# Design review: a helical minibinder for the CRISPR protein Csm2

Near the middle of this site, a tyrosine offers a broad aromatic ring with a polar hydroxyl at its edge. It belongs to a helix of Csm2 from *Ligilactobacillus salivarius*, a small subunit of a CRISPR effector complex. Every structure and outcome below was computed: the verdicts rest on predicted interfaces, not on measured affinities.

Target, Csm2: MYNNQKSRRTYSQEKNKGNYDKVIKQKFPLKFTDESYVDEARKIIEIFEGENFEIFYNKRKKERLTNTQLRNLLAMTSAVYDEARNNGFDHVNEKIAYLKVQFIYQSGRNLAVKAFVEVAQLVELVDKIRDLKKMDDLLRFCHYMEALIAYFKYYGGADK

Starting binder, 89 residues: NPDEESSRRVIAALDQLLAILGALQDKALAEKDADAFDQDELENFIRDFLADNPDLTPSARRFFMDSVRLVRGAADSFRRRKREALEDD

A model of the two together, with the target as the first chain:
């Protein structure tokens, strides 16, 4: 039995642009306090879970956010924290700047990573940490990255 | 300390270079045209910074060029992926 429902489907420019702009528009200001950063990490991951962790310019070319990519970003962040803890915050100015370059480099290679770096405000947080020069903020940033990864896995994000 | 001064100049330049890259990527996405990514804007900034700062310490210059290599790689990868997404059938 065939249903002869012919409805005109309206394809808007937003539908044809994929979901990148939709995801970016959900970016929200971070308070980034000891009390807020875990809930903020959860909300960020929920934005990406709502898109099944796939970001695309058009429906033919989907790019996926993966645990391997997130762990790589965390590893680079943890290395900066370890150096600052051992040798003092003033010894990591170039390493912090290079961390930004690395976030942007990884963003250039994958649209889902680009959206993630932007929505999670990784560059903005690094800039703030560099300006404030407090180990507590750098440690919170590491814990924030760990929380993002934990929620990514909790919501069923793919390993690869 | 000349290393600290050179390092500060490089860090500021990288901040601006990354902003330029981001703006070029956003323009290419908005226009749905990989060729809207004007690589010359990126390369002109790199050239002008090096010309304006001939007295960078060797360590700071190496750090800048290592970072530039990654920025160029990101730009190249973005343009390739964007072109493929628009033209791949």
């Amino acid at each position: 039995m065939y249903n002869n429902q012919k409805s005109r489907r309206t394809y808007s420019q937003e539908k044809n642009k994929g979901n990148y702009d939709k995801v970016i528009k959900q970016k929200f200001p971070l308070k980034f306090t000891d009390e807020s950063y875990v809930d903020e990490a959860r909300k960020i991951i929920e934005i990406f879970e709502g898109e099944n962790f796939e970001i695309f310019y058009n429906k033919r070319k989907k790019e996926r956010l993966t645990n391997t990519q997130l762990r790589n970003l965390l590893a680079m962040t943890s290395a900066v924290y370890d150096e600052a803890r051992n040798n003092g915050f003033d010894h990591v100015n170039e390493k912090i700047a290079y961390l930004k370059v690395q976030f942007i480099y990884q963003s250039g290679r994958n649209l889902a990573v680009k959206a993630f770096v932007e929505v999670a405000q990784l560059v903005e947080l690094v800039d703030k940490i560099r300006d404030l020069k407090k180990m507590d903020d750098l440690l919170r940033f590491c814990h924030y990255m760990e929380a993002l990864i934990a929620y990514f896995k909790y919501y069923g994000g793919a390993d690869k | 300390n000349p290393d600290e001064e050179s390092s500060r100049r490089v860090i500021a330049a990288l901040d601006q270079l990354l902003a330029i890259l981001g703006a070029l990527q956003d323009k290419a996405l908005a226009e749905k045209d990989a060729d809207a990514f004007d690589q010359d804007e990126l390369e002109n900034f790199i050239r002008d910074f090096l010309a304006d700062n001939p007295d960078l310490t060797p360590s700071a210059r190496r750090f800048f060029m290592d970072s530039v290599r990654l920025v160029r790689g990101a730009a190249d990868s973005f343009r390739r992926r964007k072109r493929e997404a628009l033209e791949d059938d």

That tyrosine is Tyr105 of the target. Along the same stretch lie Tyr98, Val101, Ile104 and Gly108, with basic Lys100 and Arg109 among them. Tyr57, Asn58 and Lys61 lie on strands, and Arg60 in a loop.

The starting binder met this surface with two helices. On helix 1, Ile11, Leu18 and Leu29 supplied nonpolar contacts, while Asp15 formed salt bridges with the target's Lys100 and Arg130. On helix 3, Phe63, Ser67, Leu70, Ala74 and Ser77 followed the target from Glu94 to Arg109, and Arg81 paired with Glu63. This design was the first baseline.

## L70W and A74F

Both swaps fell on helix 3 of the binder. Leu70 touched the target's Tyr98, Val101, Gln102 and Tyr105, and Ala74 sat against Tyr105. L70W and A74F put large aromatic side chains at both positions.

In the presence of L70W and A74F, predicted binding to the target appeared greatly diminished, and the baseline stayed as it was. The model gave no trustworthy arrangement, so new contacts could not be read. One plausible reason is sheer bulk, though the pair does not show which swap mattered more.

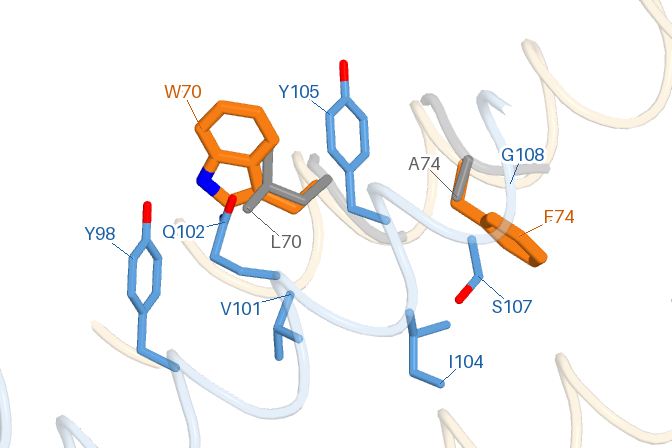
Close-up of L70W and A74F near target residues Tyr98, Val101 and Tyr105, with the old side chains gray, the new ones orange and the target's residues blue. Each close-up shows one of several predicted models, with close polar atoms joined by dashes; a bond that most other predictions lack is treated as absent in the text.

## L70I and A74S

The same two positions changed again, this time with little change in size. L70I kept a nonpolar side chain but branched it differently, and A74S added a hydroxyl where alanine had met Tyr105.

The L70I and A74S mutant was predicted to bind the target far less avidly than the baseline, which was kept. Again the pose was too uncertain to interpret. Bulk cannot be the explanation here; perhaps the changed shape or the added polarity suited this nonpolar contact poorly.

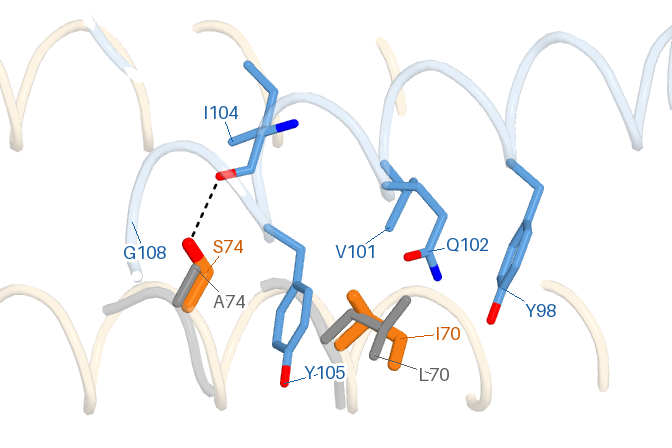
Close-up of L70I and A74S near target residues Tyr98, Val101 and Tyr105.

## K32D and E87A

These swaps lay in loops of the binder, where neither Lys32 nor Glu87 had a steady contact with the target. K32D reversed a charge, and E87A removed one.

K32D and E87A, applied to this binder, yielded a tighter predicted binder of the target. Both were carried forward into the new baseline. Asp32 only grazed the target's Asn58, and Ala87 touched nothing steadily, while the backbone of Leu29 gained a hydrogen bond to Tyr57. These contacts do not fully explain the gain, nor do they divide it between the two swaps.

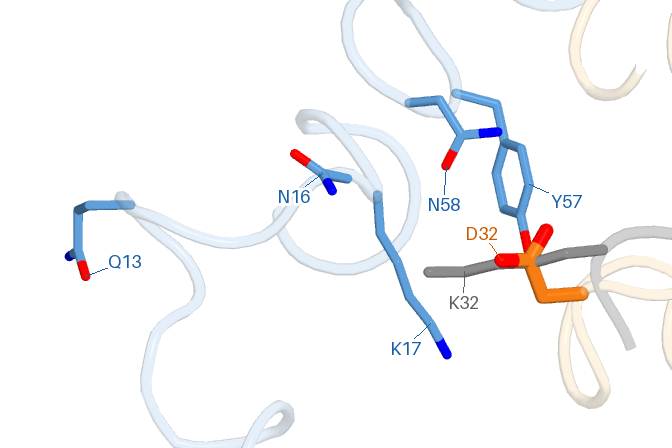
Close-up of K32D near target residues Asn16, Lys17, Tyr57 and Asn58.

## N44D and F63L

Asn44, on helix 2, had no steady contact with the target. Phe63, on helix 3, lay against the target's Glu94 and Tyr98. N44D introduced a negative charge, and F63L replaced an aromatic ring with a smaller nonpolar side chain.

In the presence of N44D and F63L, predicted binding to the target appeared enhanced, and both swaps joined the baseline. Leu63 still met Glu94 and Tyr98, and Asp44 remained without a steady contact. Elsewhere, Ala85 now touched Tyr57 and Lys61, but the Leu29 backbone bond to Tyr57 and the contact of Leu70 with Gln102 were gone. The contacts leave the cause open.

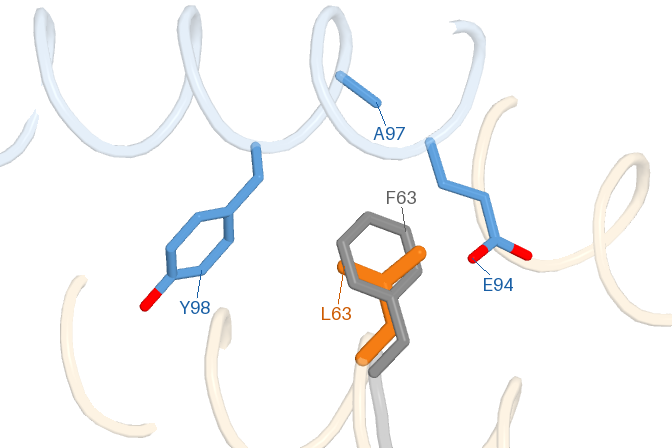
Close-up of F63L near target residues Glu94, Ala97 and Tyr98.

## A74E and A85L

Ala74 still sat against Tyr105. Ala85, further along helix 3, touched Tyr57 and Lys61, and its backbone formed a hydrogen bond to Asn58. A74E brought in a long, charged side chain, and A85L a larger nonpolar one.

The A74E and A85L mutant was predicted to bind the target far less avidly than the baseline, which did not change. Glu74 touched Tyr105 and Gly108, but Leu85 met only Arg60, and contacts of Ile11 and Leu29 with the target were also lost. The likely reason is that both positions had accommodated small, nonpolar side chains.

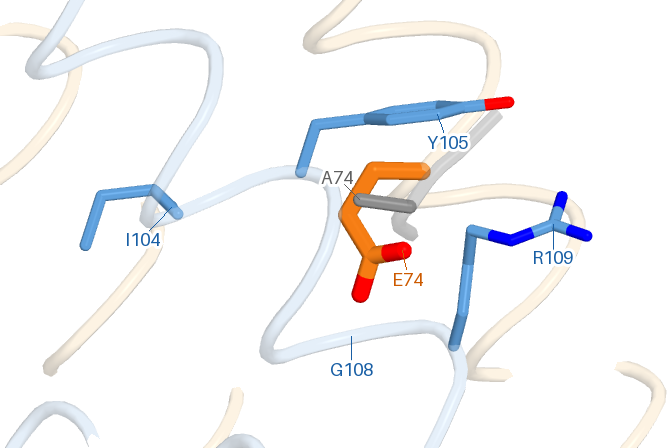
Close-up of A74E near target residues Ile104, Tyr105, Gly108 and Arg109.

## L18D and S67A

Leu18, on helix 1, touched the target's Lys100, Val101 and Ile104. Ser67, on helix 3, met Val101 from the other helix. L18D replaced a nonpolar side chain with a charged one, and S67A removed a hydroxyl.

L18D and S67A, applied to this binder, yielded a far looser predicted binder of the target, and neither was kept. Asp18 stayed near Val101 and Ile104 but no longer touched Lys100, its one potential partner of opposite charge. Ala67 still met Val101. A charge placed against nonpolar residues probably contributed, although the swaps were not separated.

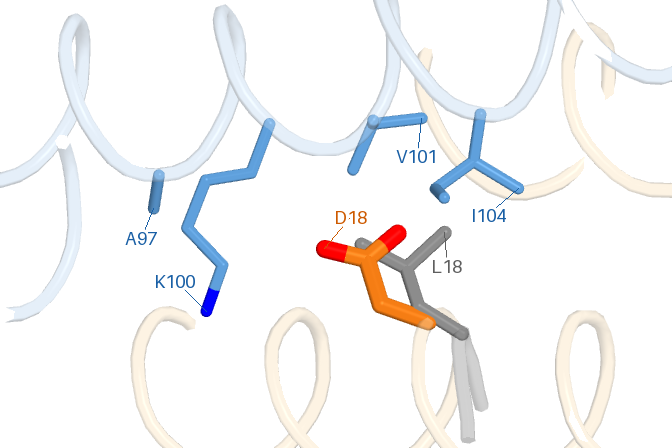
Close-up of L18D near target residues Ala97, Lys100, Val101 and Ile104.

## L18F and A85S

Leu18 changed again, now to a larger aromatic residue that remained nonpolar. Its partner swap, A85S, put a small polar side chain where alanine had touched Tyr57 and Lys61.

In the presence of L18F and A85S, predicted binding to the target appeared greatly diminished, so the baseline stood. No reliable arrangement emerged, and the contacts therefore cannot say why. The extra size of phenylalanine may have been hard to accommodate.

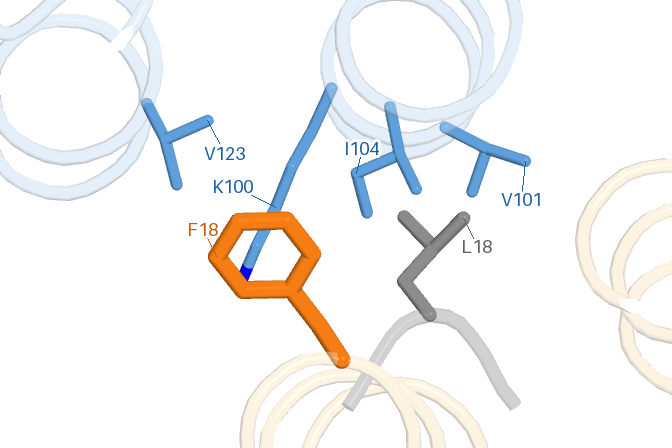
Close-up of L18F near target residues Lys100, Val101, Ile104 and Val123.

## L21F and G73E

Leu21, on helix 1, touched the target's Ile104. Gly73, on helix 3, was no more than a passing neighbor of Tyr105. L21F enlarged a nonpolar side chain, and G73E gave a bare position a long, acidic one.

The L21F and G73E mutant was predicted to bind the target more avidly than the baseline, and both swaps were carried forward. Phe21 reached Gly108 as well as Ile104, and Glu73 formed a hydrogen bond to Tyr105. Gln25 also gained a side-chain hydrogen bond to the backbone of Ser107. Added nonpolar and polar contacts together may explain the gain, but the pair does not rank them.

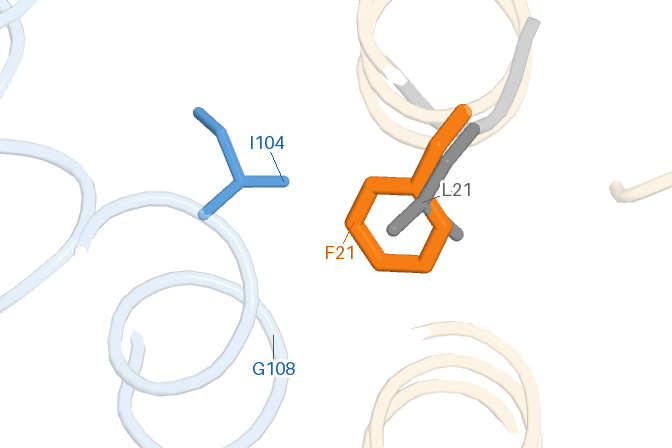
Close-up of L21F near target residues Ile104 and Gly108.

## D32G and K82L

Asp32, carried in the baseline, now grazed the target's Asn16. Lys82, on helix 3, lay against Tyr57. D32G removed the side chain, and K82L exchanged a charged residue for a nonpolar one.

D32G and K82L, applied to this binder, yielded a predicted binder of the target equivalent to the baseline, which was retained. The backbone of Gly32 formed a hydrogen bond to Tyr57, and Leu82 still met that ring. Leucine probably sufficed because it, too, offers nonpolar surface to an aromatic residue.

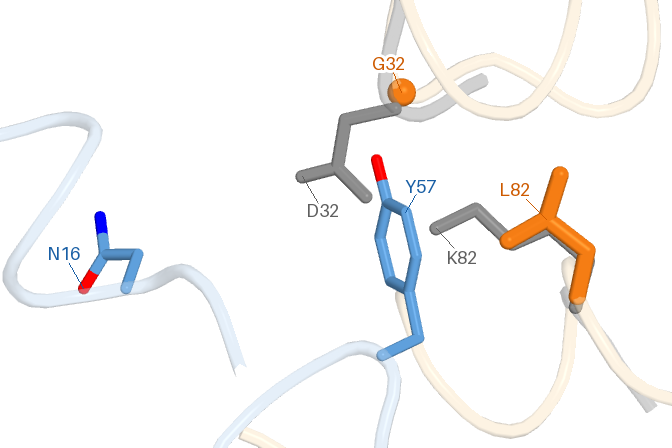
Close-up of K82L and D32G near target residues Asn16 and Tyr57.

## L70I and E84V

L70I returned with a different partner. In this baseline Leu70 touched Tyr98, Val101 and Tyr105, and Glu84, near the end of helix 3, formed a salt bridge with the target's Lys61. E84V removed that negative charge.

In the presence of L70I and E84V, predicted binding to the target appeared greatly diminished, and neither swap was kept. Ile70 lost Tyr98, Val84 had no steady contact, and the hydrogen bond from Glu73 to Tyr105 disappeared. Loss of the opposite-charge pairing with Lys61 is one likely contributor; the poorer contact at position 70 may be another.

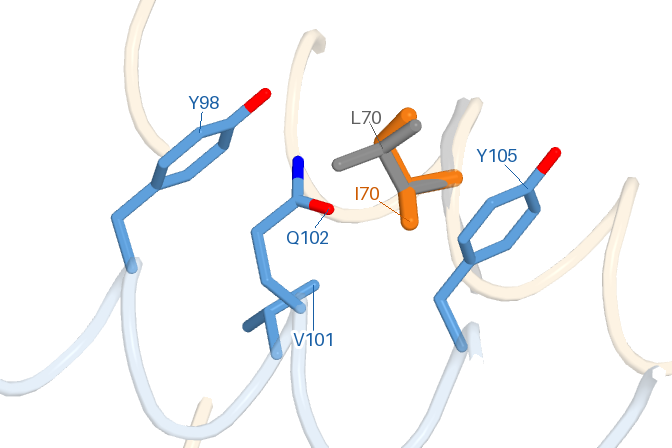
Close-up of L70I near target residues Tyr98, Val101, Gln102 and Tyr105.

## D15K and L29D

Both swaps were on helix 1. Asp15 formed salt bridges with the target's Lys100 and Arg130, though it also lay near the like-charged Asp127. Leu29 touched Tyr20, Tyr57, Leu111 and Lys114. D15K reversed the charge, and L29D put a charge in a largely nonpolar setting.

The D15K and L29D mutant was predicted to bind the target far less avidly than the baseline, which remained in place. The model offered no dependable pose. Lysine would be expected to repel Lys100 and Arg130, a probable part of the cause.

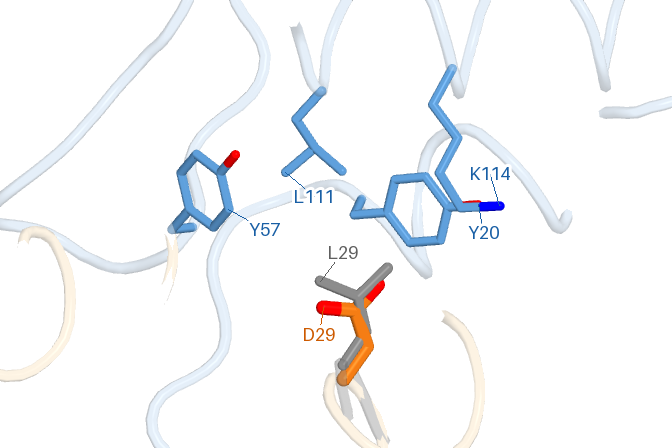
Close-up of L29D, laid onto the earlier design's pose, near target residues Tyr20, Tyr57, Leu111 and Lys114.

## L63F and L86E

L63F restored the starting residue at a position where leucine touched Glu94 and Tyr98. Leu86, near the end of helix 3, was only at the margin of Asn58 and Arg60. L86E made it acidic.

L63F and L86E, applied to this binder, yielded a predicted binder of the target equivalent to the baseline, and neither was adopted. Phe63 met Ala97 in addition to Glu94 and Tyr98, while Glu86 had no steady contact. Leu29 lost Tyr57, and the Ala87 backbone lost its hydrogen bond to Arg60. Either nonpolar side chain at position 63 seems able to meet Tyr98.

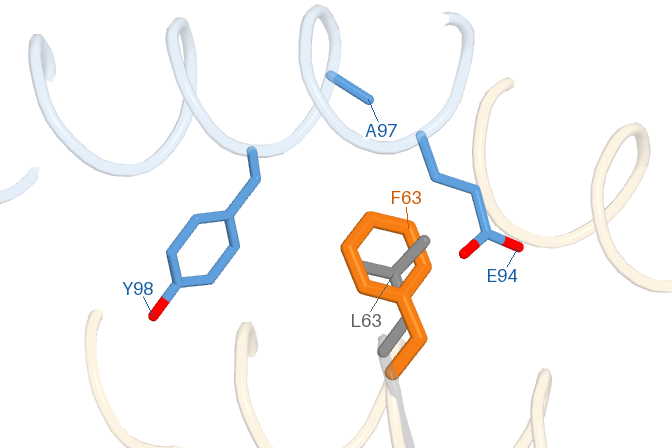
Close-up of L63F near target residues Glu94, Ala97 and Tyr98.

## D66E and E73A

Asp66, on helix 3, came only marginally near Tyr98, whereas Glu73 held its hydrogen bond to Tyr105. D66E lengthened an acidic side chain, and E73A removed one.

In the presence of D66E and E73A, predicted binding to the target appeared unaffected, and the baseline was left alone. Glu66 formed a hydrogen bond to Tyr98, while Ala73 kept just a slight contact with Tyr105. One polar contact may have made up for the other.

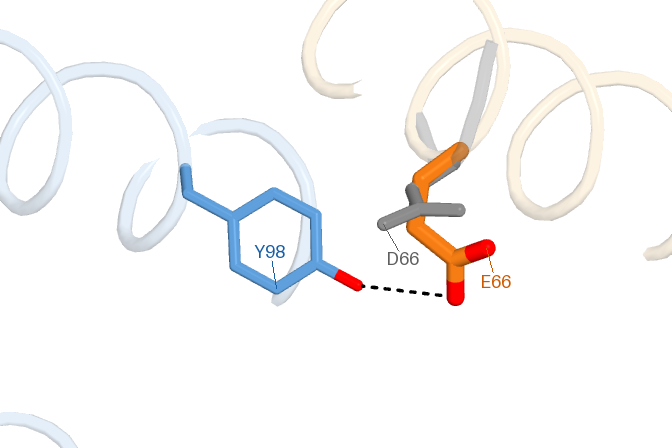
Close-up of D66E near target residue Tyr98.

## A74Y and S77N

Ala74 was still against Tyr105, and Ser77, a turn or so further along helix 3, touched Arg109. A74Y introduced a large aromatic side chain, and S77N a somewhat larger polar one.

The A74Y and S77N mutant was predicted to bind the target far less avidly than the baseline, which was kept. Tyr74 met Gly108 but not Tyr105, and Asn77 made only faint contact with Tyr105 and Arg109. Phe21 also lost Gly108. The added bulk at position 74 is a likely cause, with the share of S77N unknown.

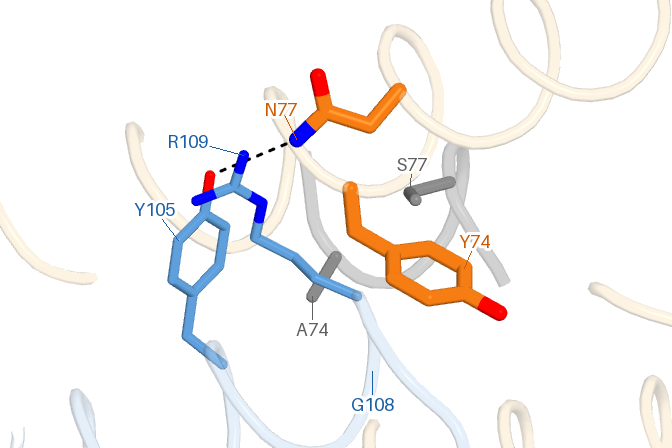
Close-up of A74Y and S77N near target residues Tyr105, Gly108 and Arg109.

## D32S and S77Q

Asp32 remained at the edge of the interface, near Asn16, and Ser77 still touched Arg109. D32S removed a negative charge, and S77Q extended a polar side chain.

D32S and S77Q, applied to this binder, yielded a looser predicted binder of the target, and the baseline held. Ser32 had no steady contact. Gln77 formed a hydrogen bond to Arg109, yet the bonds from Gln25 to the Ser107 backbone and from the Ala87 backbone to Arg60 were lost. Those losses may have outweighed the new bond.

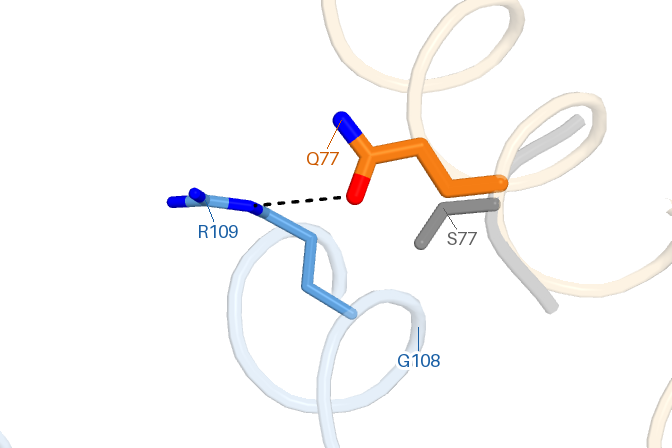
Close-up of S77Q near target residues Gly108 and Arg109.

## L63F and L86W

L63F appeared once more, now beside L86W, which placed a large aromatic residue at the margin near Asn58 and Arg60. Leu63 had been touching Glu94 and Tyr98.

In the presence of L63F and L86W, predicted binding to the target appeared diminished, and neither swap was carried forward. Phe63 kept both of its contacts, and Trp86 merely brushed Arg60. Nearby, Lys82 and Ala85 lost Tyr57, and Glu84 lost its salt bridge with Lys61. The loss of that charge pairing probably contributed.

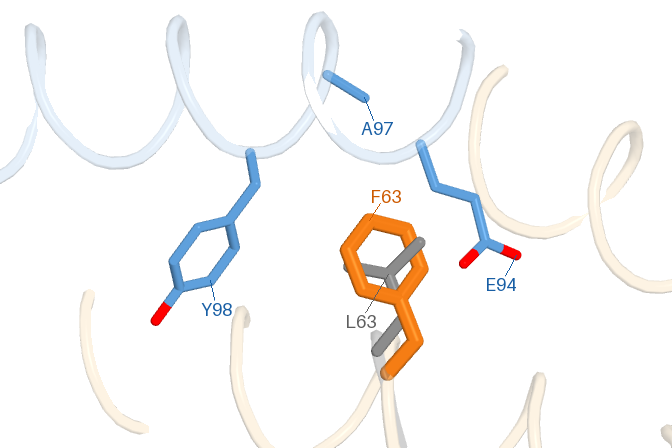
Close-up of L63F near target residues Glu94, Ala97 and Tyr98.

## S67H and K82Y

Ser67 touched Val101, and Lys82 lay against Tyr57. S67H and K82Y both installed larger, ring-bearing side chains on helix 3.

The S67H and K82Y mutant was predicted to bind the target less avidly than the baseline, which was retained. His67 met Tyr98 as well as Val101, and Tyr82 stayed on Tyr57. However, Ser7 and Leu63 lost contact with Glu94, and Leu70 lost Tyr98. The larger side chains may have disturbed their neighbors.

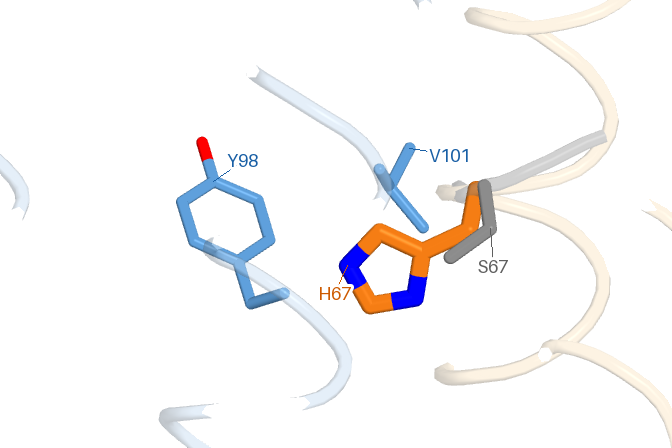
Close-up of S67H near target residues Tyr98 and Val101.

## The resulting design

The overall best carried K32D, E87A, N44D, F63L, L21F and G73E. Its predicted binding was far better than that of the starting design, with a confidently modelled interface.

Final binder: NPDEESSRRVIAALDQLLAIFGALQDKALAEDDADAFDQDELEDFIRDFLADNPDLTPSARRLFMDSVRLVREAADSFRRRKREALADD

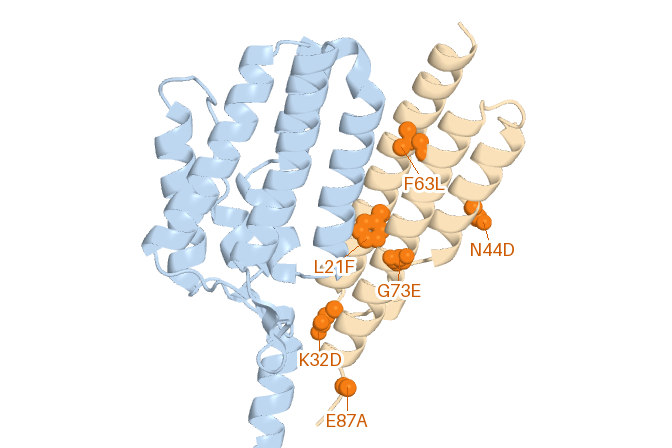
The whole final complex, with the target pale blue, the binder pale orange and the side chains that differ from the start shown as orange spheres.

## What this target wants from a binder

The predictions favor a nonpolar core built from both binder helices. Leucine at position 18 suits Val101 and Ile104: aspartate and phenylalanine there both appeared in much weaker mutants. Leucine at 70 suits Tyr98, Val101 and Tyr105, and neither tryptophan nor isoleucine replaced it successfully. Phenylalanine at 21 belonged to an improved pair and reached Gly108. Position 63 is more tolerant, since leucine and phenylalanine both met Tyr98.

Small residues matter where the helices lie close to the target. Alanine is favored at 74, against Tyr105, where phenylalanine, serine, glutamate and tyrosine all came with large predicted losses. Alanine at 85 is favored more tentatively over leucine or serine. Serine at 67 and 77 also remains the safer choice. Every one of these tests was paired, so no single swap is proven responsible.

Charge should complement the target. Acidic residues at 15 and 84 pair with Lys100, Arg130 and Lys61, and the mutants that removed those charges were predicted to be much weaker. Glutamate at 73 can bond to Tyr105 but may be dispensable, as alanine there, alongside D66E, changed little. At 82, lysine or leucine can serve Tyr57, while tyrosine came in a weaker pair.

The things to avoid are charge in the nonpolar core, bulk at position 74, and edits that cost the acidic partners of Lys61, Lys100 and Arg130. The gains that came with K32D, E87A and N44D are poorly explained by contacts, so the predictions support keeping them without yet teaching a rule.